The site on GntX, a DNA utilization protein from Urinicoccus, poses a mixed chemical problem. Leucine and isoleucine side chains lie among helix ends and loops that offer backbone groups, serines and aspartates, so a binder has to cover greasy surface without stranding the polar groups beside it.

The target sequence is: MNFLEIFQDHTCYLCREKEGAIPYLCPQCWDRLDFQPGHRQKNGRAIYTGFSYTGSLRKILTDYKFESKTYLAKTLAHLFIQVLGSMDLSQDLDGFVVVPSARQTLKKRGFDPMDLIGMEIHRLSGLSYYRGKLEKIKNTPLQLGLSAKEREVNLVQAFRAKDLEGKNILLLDDILTTGSTLYQASLALEEAGVNQVYPVSLSA

The starting nanobody (VHH) is: EVQLQASGGGLVQAGGSLRLSCAASRSLDSMFVMGWYRQAPGKQRELVASILGLGIRYYPDSVKGRFAISRDNAENTVYLQMNSLKPEDTAVYYCNTENIRGEDFWGQGTQVTVSS

Backbone model:
């Protein structure tokens, strides 16, 4: 760790006025995030959700992913822990995977946003992070000129999983829109022999 | 500030059971991650159980099926039930919590000794 990182300003990321607690949000800005735990249905599957994707959380996610503010992975991991803590599962978990970025996005961005968050979740919770065991493979040639419905079909078989047979796992992603990504990733995990998949999105 | 008090350690024969308790001085409602760790002489501290919020529980393979973590919010206490104990489980056991703001708190350790 270099010396400058030790002396970085801990001002709240959102308001920029108050001392931010770890992880970079003051209590007031943290409390303003719209935490609405619940679930949505996608093709008969429950997908757990935590925060509304509005306002301040949208800013955090946008800055993290598109302004390369990778230190916000700690902030997002703590928010994920809040979502996970709201879930009442009767079954012990073996660990988790995250929805991976496409290879093209990784090359442009230089990091995988969910991978960084996943590593922080592991540090905070001790849950095993099955890093690299769920991959996004390249799409089929069904693309350009396709309708929104046809683009949704392009996610079919977009994921492949390995070395997870018999496990009970969380599947984590940051933003739920249609649920197609989490649904297709869940199918890939089940096809690979995972016993139970619990798909979770930080925000919706 | 939270004070954690771990208790329930002792000497037990292999195959036996012990139940550790970790009493908190304040409500556990703001504590998102509760954990039990152990450290044997000459080894690094390792997680043996964690519980997130309402009931997501995790165990490493070395204790899975033998250890069970639970929390009792009315008593502000986290428990570790340890069954089928092995000499390799001999260690000082510590409880830990981290609140939503990332502050972590550690209890004093309690010795568990498993004789063969």
């Amino acid at each position: 760790m270099n010396f400058l990182e030790i002396f970085q300003d801990h001002t709240c990321y959102l308001c920029r006025e108050k001392e931010g607690a770890i992880p970079y949000l003051c209590p007031q800005c943290w409390d303003r995030l719209d935490f609405q735990p619940g679930h949505r249905q996608k093709n008969g599957r429950a997908i757990y959700t935590g925060f509304s994707y509005t306002g301040s959380l949208r800013k955090i996610l946008t800055d993290y992913k598109f302004e390369s503010k990778t230190y916000l992975a700690k902030t997002l991991a703590h928010l994920f822990i809040q979502v996970l803590g709201s879930m009442d599962l009767s079954q012990d978990l073996d660990g988790f995977v995250v929805v991976p970025s496409a290879r093209q996005t990784l090359k442009k961005r230089g990091f995988d946003p969910m991978d960084l968050i996943g590593m922080e979740i592991h540090r905070l919770s001790g849950l095993s992070y099955y890093r690299g065991k769920l991959e996004k493979i390249k799409n089929t040639p069904l693309q350009l000129g396709l309708s929104a419905k046809e683009r949704e079909v392009n996610l079919v078989q977009a994921f492949r999983a390995k070395d997870l047979e018999g496990k009970n796992i969380l599947l984590l992603d940051d933003i739920l829109t249609t649920g197609s990504t989490l649904y297709q990733a869940s199918l890939a995990l089940e096809e690979a022999g995972v016993n139970q998949v619990y798909p979770v999105s930080l925000s919706a | 500030e939270v004070q954690l008090q771990a208790s329930g350690g002792g000497l037990v024969q292999a195959g036996g059971s012990l139940r550790l308790s970790c009493a908190a001085s304040r409500s556990l409602d703001s504590m998102f991650v509760m954990g039990w760790y152990r450290q044997a002489p000459g080894k690094q501290r390792e997680l043996v159980a964690s519980i997130l919020g309402l009931g997501i529980r995790y165990y490493p393979d070395s204790v899975k099926g033998r250890f069970a973590i639970s929390r009792d919010n009315a008593e502000n206490t986290v428990y570790l039930q340890m069954n089928s104990l092995k000499p390799e489980d001999t260690a000082v056991y510590y409880c830990n919590t981290e609140n939503i703001r990332g502050e972590d708190f550690w209890g004093q350790g309690t010795q568990v000794t498993v004789s063969s």

All structures and binding outcomes here come from prediction, not measurement. Numbering runs sequentially along each chain, without an antibody scheme. Every mutation is in the binder, and each mutant is made from and compared with the incumbent, the best design so far.

## Mutant 1: S50A, L52E, R101W

In CDR2, S50 hydrogen-bonds to the backbone of target S125, and L52 rests against target L84 and S125. R101, in CDR3, touches target P27. Predicted affinity falls sharply, and no reliable pose emerges. Burying a glutamate beside leucine is a plausible cause, but the three effects cannot be separated.

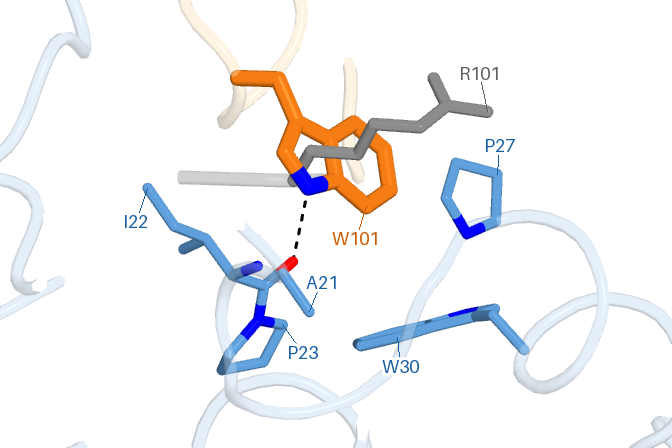
R101W near target A21, I22, P23, P27 and W30, with the old side chain gray, the new one orange and target residues blue. In every panel, a dashed line is a polar contact in that particular model; a bond that most other predictions lack is treated as absent in the text.

## Mutant 2: R57P, Y58W, R101W

R57, in CDR2, forms a salt bridge with target D92 and pairs backbones with target L93. Y58 covers target D94, G126 and L127 and hydrogen-bonds to S128, while R101 meets target P27. Computed binding goes far down, leaving the placement uncertain. Proline lacks both the charge and the backbone NH, which may matter, though either tryptophan could contribute.

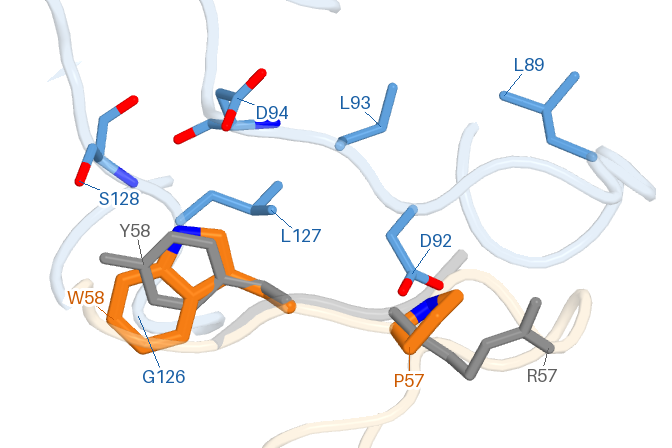
Y58W and R57P laid onto the earlier pose, near target D92, L93, D94 and S128.

## Mutant 3: F32V, Y58H, I100F

F32, in CDR1, touches target Q82, Y58 bonds to target S128, and I100, in CDR3, contacts target W30 and Q82. Predicted affinity is lower. V32 meets target I81, F100 keeps only target W30, and H58 bonds to the backbone of target L93, D94 and G126. The new bonds apparently fail to offset the combined losses.

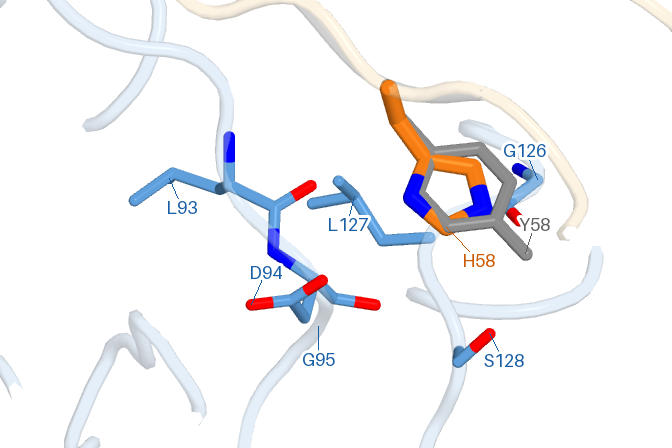
Y58H among target L93, D94, G126, L127 and S128.

## Mutant 4: Y58N

Only Y58 changes, where it spans the target loops carrying D94 and G126 to S128. Predicted affinity falls steeply, with no dependable pose. Asparagine is probably too small to replace the ring's packing or the hydroxyl's reach.

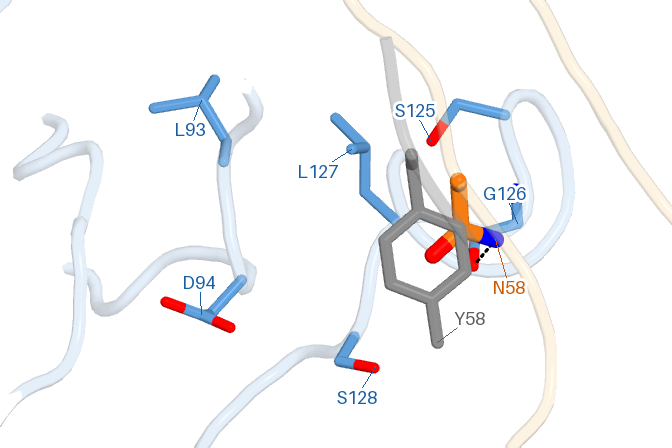
Y58N beside target D94, G126, L127 and S128.

## Mutant 5: F32I, I56L, E98R

F32 contacts target Q82, and I56, in CDR2, sits among target L84, M87, L89 and L93. E98, in CDR3, only grazes target H78 and L124. Predicted affinity rises, and all three mutations carry forward.

I32 now meets target I81, and L56 retains target L84 and L93. R98 lies against target L124 and hydrogen-bonds to the backbone of target R123 and L124. A long donor suits the carbonyls at a helix end, although this mutant does not isolate arginine's share.

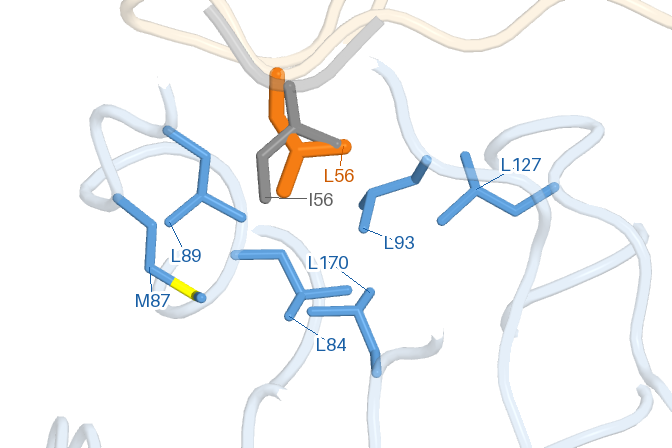
I56L among target L84, M87, L89 and L93.

## Mutant 6: V33L, L52T, R98Q

V33, in CDR1, touches target S125, L52 contacts target I81, L84, S125 and L127, and R98 holds the target helix end. Computed binding goes down heavily, and the complex cannot be modelled reliably. Less hydrophobic cover at 52 and a shorter donor at 98 are both possible causes.

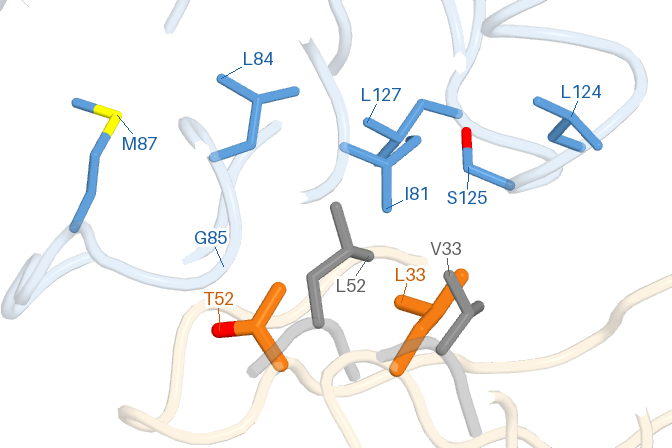
L52T and V33L near target I81, L84, S125 and L127.

## Mutant 7: Y59N

Y59, in CDR2, leans on target D92. Predicted affinity is essentially unchanged, so the incumbent stays. N59 merely brushes target L93, suggesting that the ring contributes little in this design.

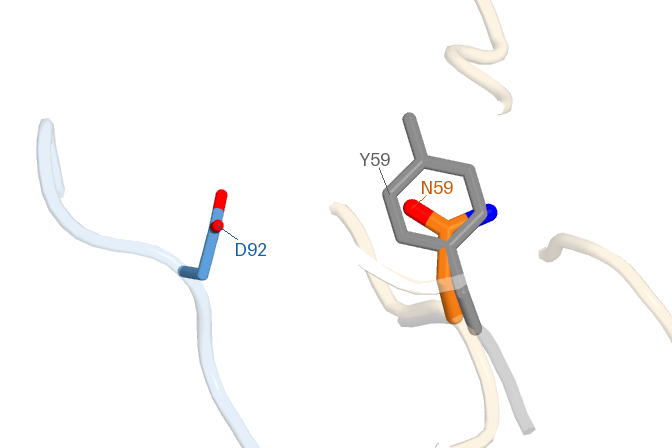
Y59N beside target D92.

## Mutant 8: S50D, G55V, R98V

S50 and R98 both bond to target backbone, while G55, in CDR2, has no stable contact. Predicted affinity is much lower, and no trustworthy pose results. Aspartate cannot donate serine's hydrogen bond, nor valine arginine's, so either loss could be responsible. The effect of G55V alone is unknown.

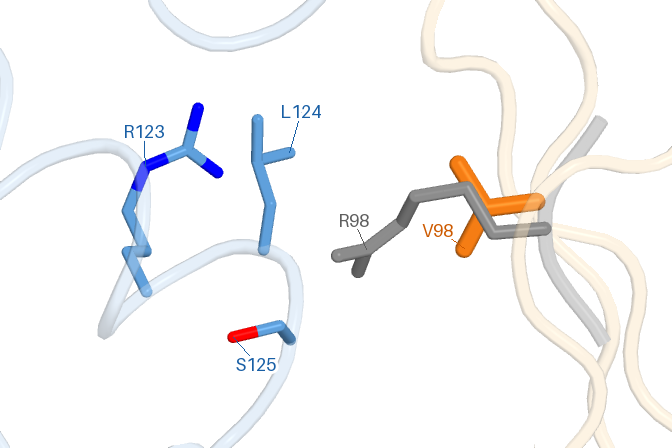
R98V near target R123, L124 and S125.

## Mutant 9: G53E

G53, in CDR2, lies just within reach of target G85. Computed binding goes down. E53 and its neighbors L52 and L54 settle against target G85, while L52 leaves target S125. The added side chain may push the loop out of its better fit.

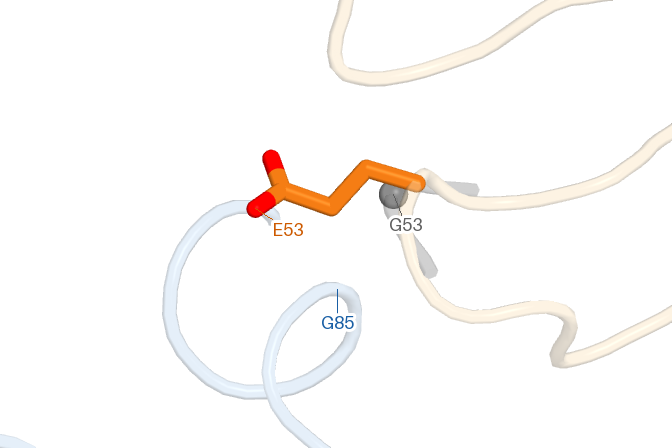
G53E beside target G85.

## Mutant 10: Y59F

This mutation removes the hydroxyl from the ring resting on target D92. Predicted affinity holds level, and tyrosine is retained. F59 keeps the contact, so the hydroxyl appears dispensable. New bonds from R57 to the backbone of target L89 and S90 bring no evident gain.

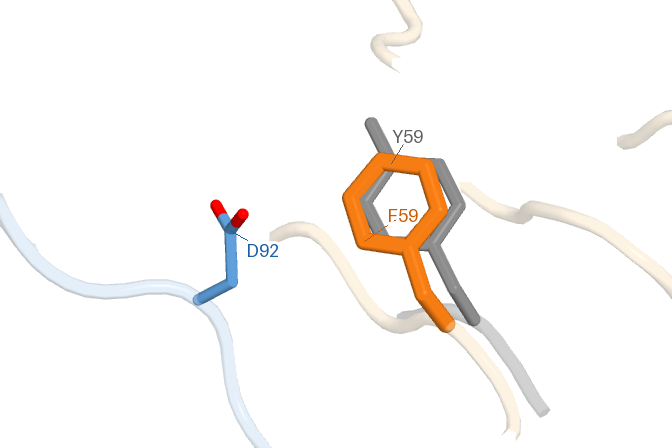
Y59F beside target D92.

## Mutant 11: R98D

R98 donates hydrogen bonds to the backbone of target R123 and L124. With aspartate there, predicted affinity falls. D98 loses those bonds and scarcely reaches target L124. This single mutation supports the inference that the helix end prefers a long, positive donor to an acid.

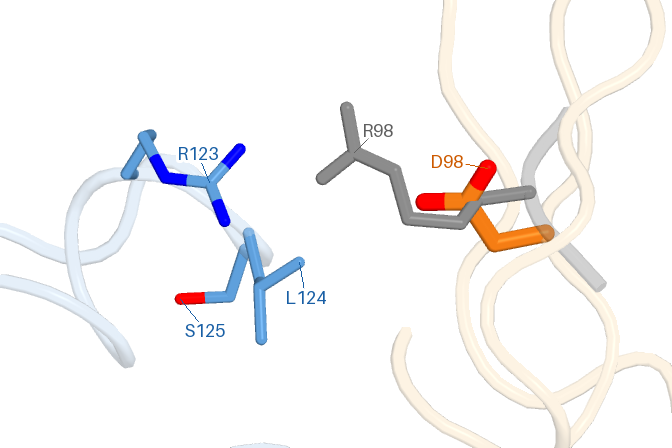
R98D near target R123, L124 and S125.

## Mutant 12: V33I, L54N, I100V

V33 touches target S125, and I100 touches target W30. L54, in CDR2, pairs backbones with target G85 and contacts target S86. Predicted affinity falls a long way.

The pose shifts: N54 bonds to the backbone of target L84 and M87, V100 makes a backbone bond to target W30, and I33 keeps its partner. Meanwhile L52 loses target I81 and S125, and L56 loses target L84. The polar gains seem a poor trade for that packing.

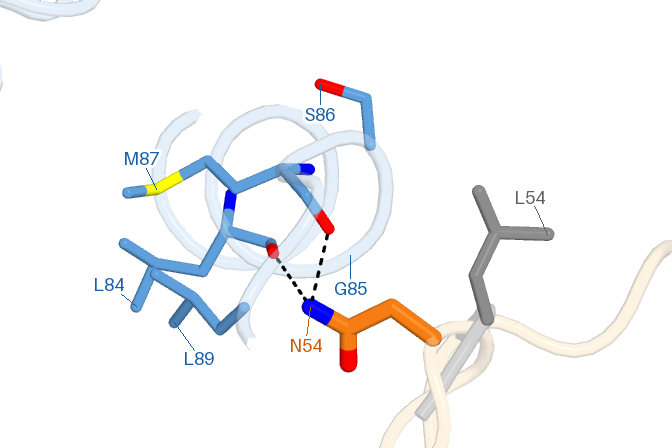
L54N near target L84, G85, S86 and M87.

## Mutant 13: Y58D

Y58 lies across target D94 and G126 to S128. Computed binding goes sharply down, without a credible pose. As with asparagine, losing the ring is the likely cause, and repulsion from target D94 may add to it.

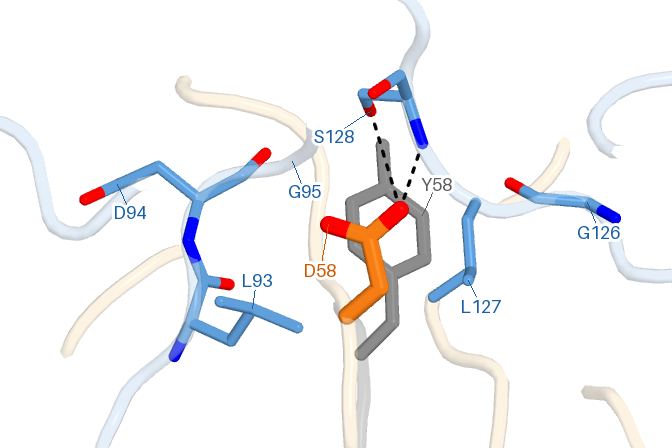
Y58D beside target D94, G126, L127 and S128.

## Mutant 14: I100F

I100 rests on target W30. Predicted affinity stays about the same, and the incumbent stands. F100 keeps that contact and adds a backbone hydrogen bond to target H78, with no clear benefit. This tolerance hints that mutant 3 suffers from its other mutations, though the background differs.

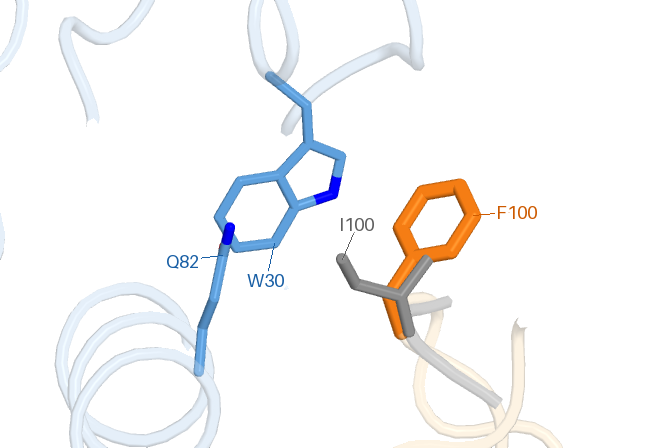
I100F near target W30 and Q82.

## Mutant 15: G55D

G55 has no side chain and no lasting target partner. Predicted affinity is higher with aspartate, which joins the incumbent.

D55 hydrogen-bonds to target S90 and pairs backbones with target Q91, and R57 gains bonds to both. CDR2 appears to fasten more closely along this target loop. That seems to outweigh the contacts lost between S50 and L52 and target S125, and between L56 and target L84.

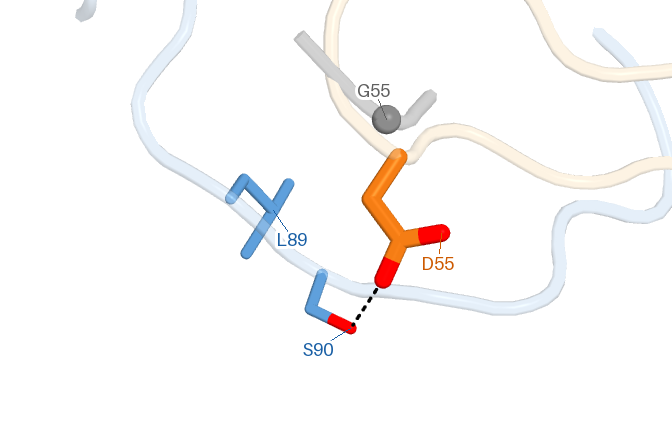
G55D beside target L89 and S90.

## Mutant 16: Y59I

In the new incumbent, Y59 only skims target D92 and L93. Computed binding goes down. I59 contacts target D92, but D55 loses its bonds to target S90 and Q91 and approaches the like charge of target D88. A β-branched residue may disturb the loop indirectly in a way that asparagine and phenylalanine, tested before G55D, do not.

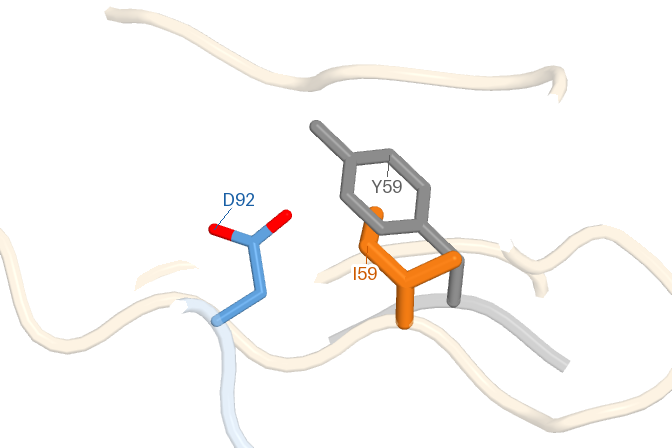
Y59I beside target D92.

## Mutant 17: Y59P

Proline replaces the same tyrosine, with its faint contacts to target D92 and L93. Predicted affinity is lower. P59 grazes target L93, and S50 and L52 regain target S125, so the contacts do not explain the loss. Proline may strain the binder's own strand.

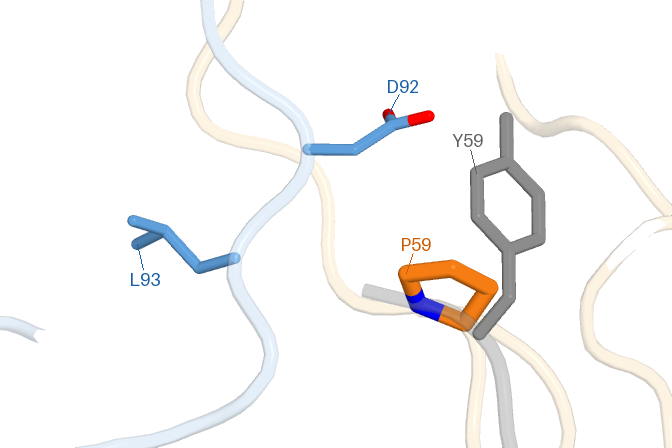
Y59P near target D92 and L93.

## Mutant 18: G102P

G102, in CDR3, makes only glancing contact with target H78. Computed binding goes up, and the mutation is kept. P102 has no persistent target contact, but I32 gains target Q82, V33 gains target I81, and S50 again bonds to target S125. R98 loses its bond to target L124, and I100 leaves target Q82. Proline may act by stiffening CDR3 and reseating the other loops.

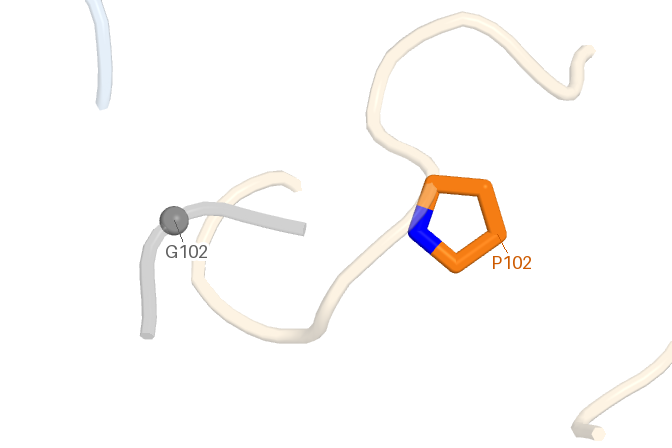
G102P with the old binder laid onto the new pose, and no target residue close enough to draw.

## What the target wants

Mutant 18 is the best design overall. It carries F32I, G55D, I56L, E98R and G102P, and has a confidently modelled interface with far higher predicted affinity than the start.

Its sequence is: EVQLQASGGGLVQAGGSLRLSCAASRSLDSMIVMGWYRQAPGKQRELVASILGLDLRYYPDSVKGRFAISRDNAENTVYLQMNSLKPEDTAVYYCNTRNIRPEDFWGQGTQVTVSS

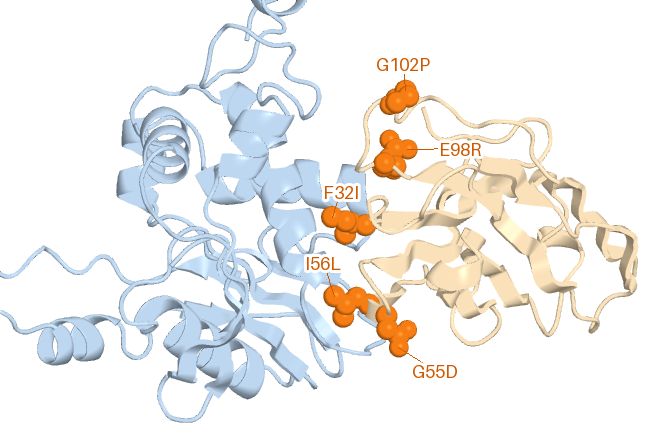
The final complex, with the target pale blue, the binder pale orange and side chains that differ from the start as orange spheres.

The predictions favor an interface carried by CDR2. Binder Y58 supplies a ring across two target loops and a hydrogen bond to target S128. Binder D55 and R57 provide polar and backbone bonds along target S90 to L93, and R57 and framework K64 pair with target D92 and D94. Aliphatic residues at binder positions 32, 33, 52 and 56 cover the patch around target I81, L84 and L93, with a small hydroxyl at 50 for the backbone of target S125. In CDR3, the models prefer arginine at 98 for the helix end and proline at 102, probably for shape.

The clearest things to avoid in the binder are short polar residues at 58, aspartate at 98, glutamate at 53, and isoleucine or proline at 59. Polar replacements at 52 also look unfavorable, though they appear only alongside other mutations. Phenylalanine at 59 or 100 and asparagine at 59 leave predicted affinity about level where tested. Extra hydrogen bonds do not by themselves raise it, so each should be weighed against the contacts it displaces.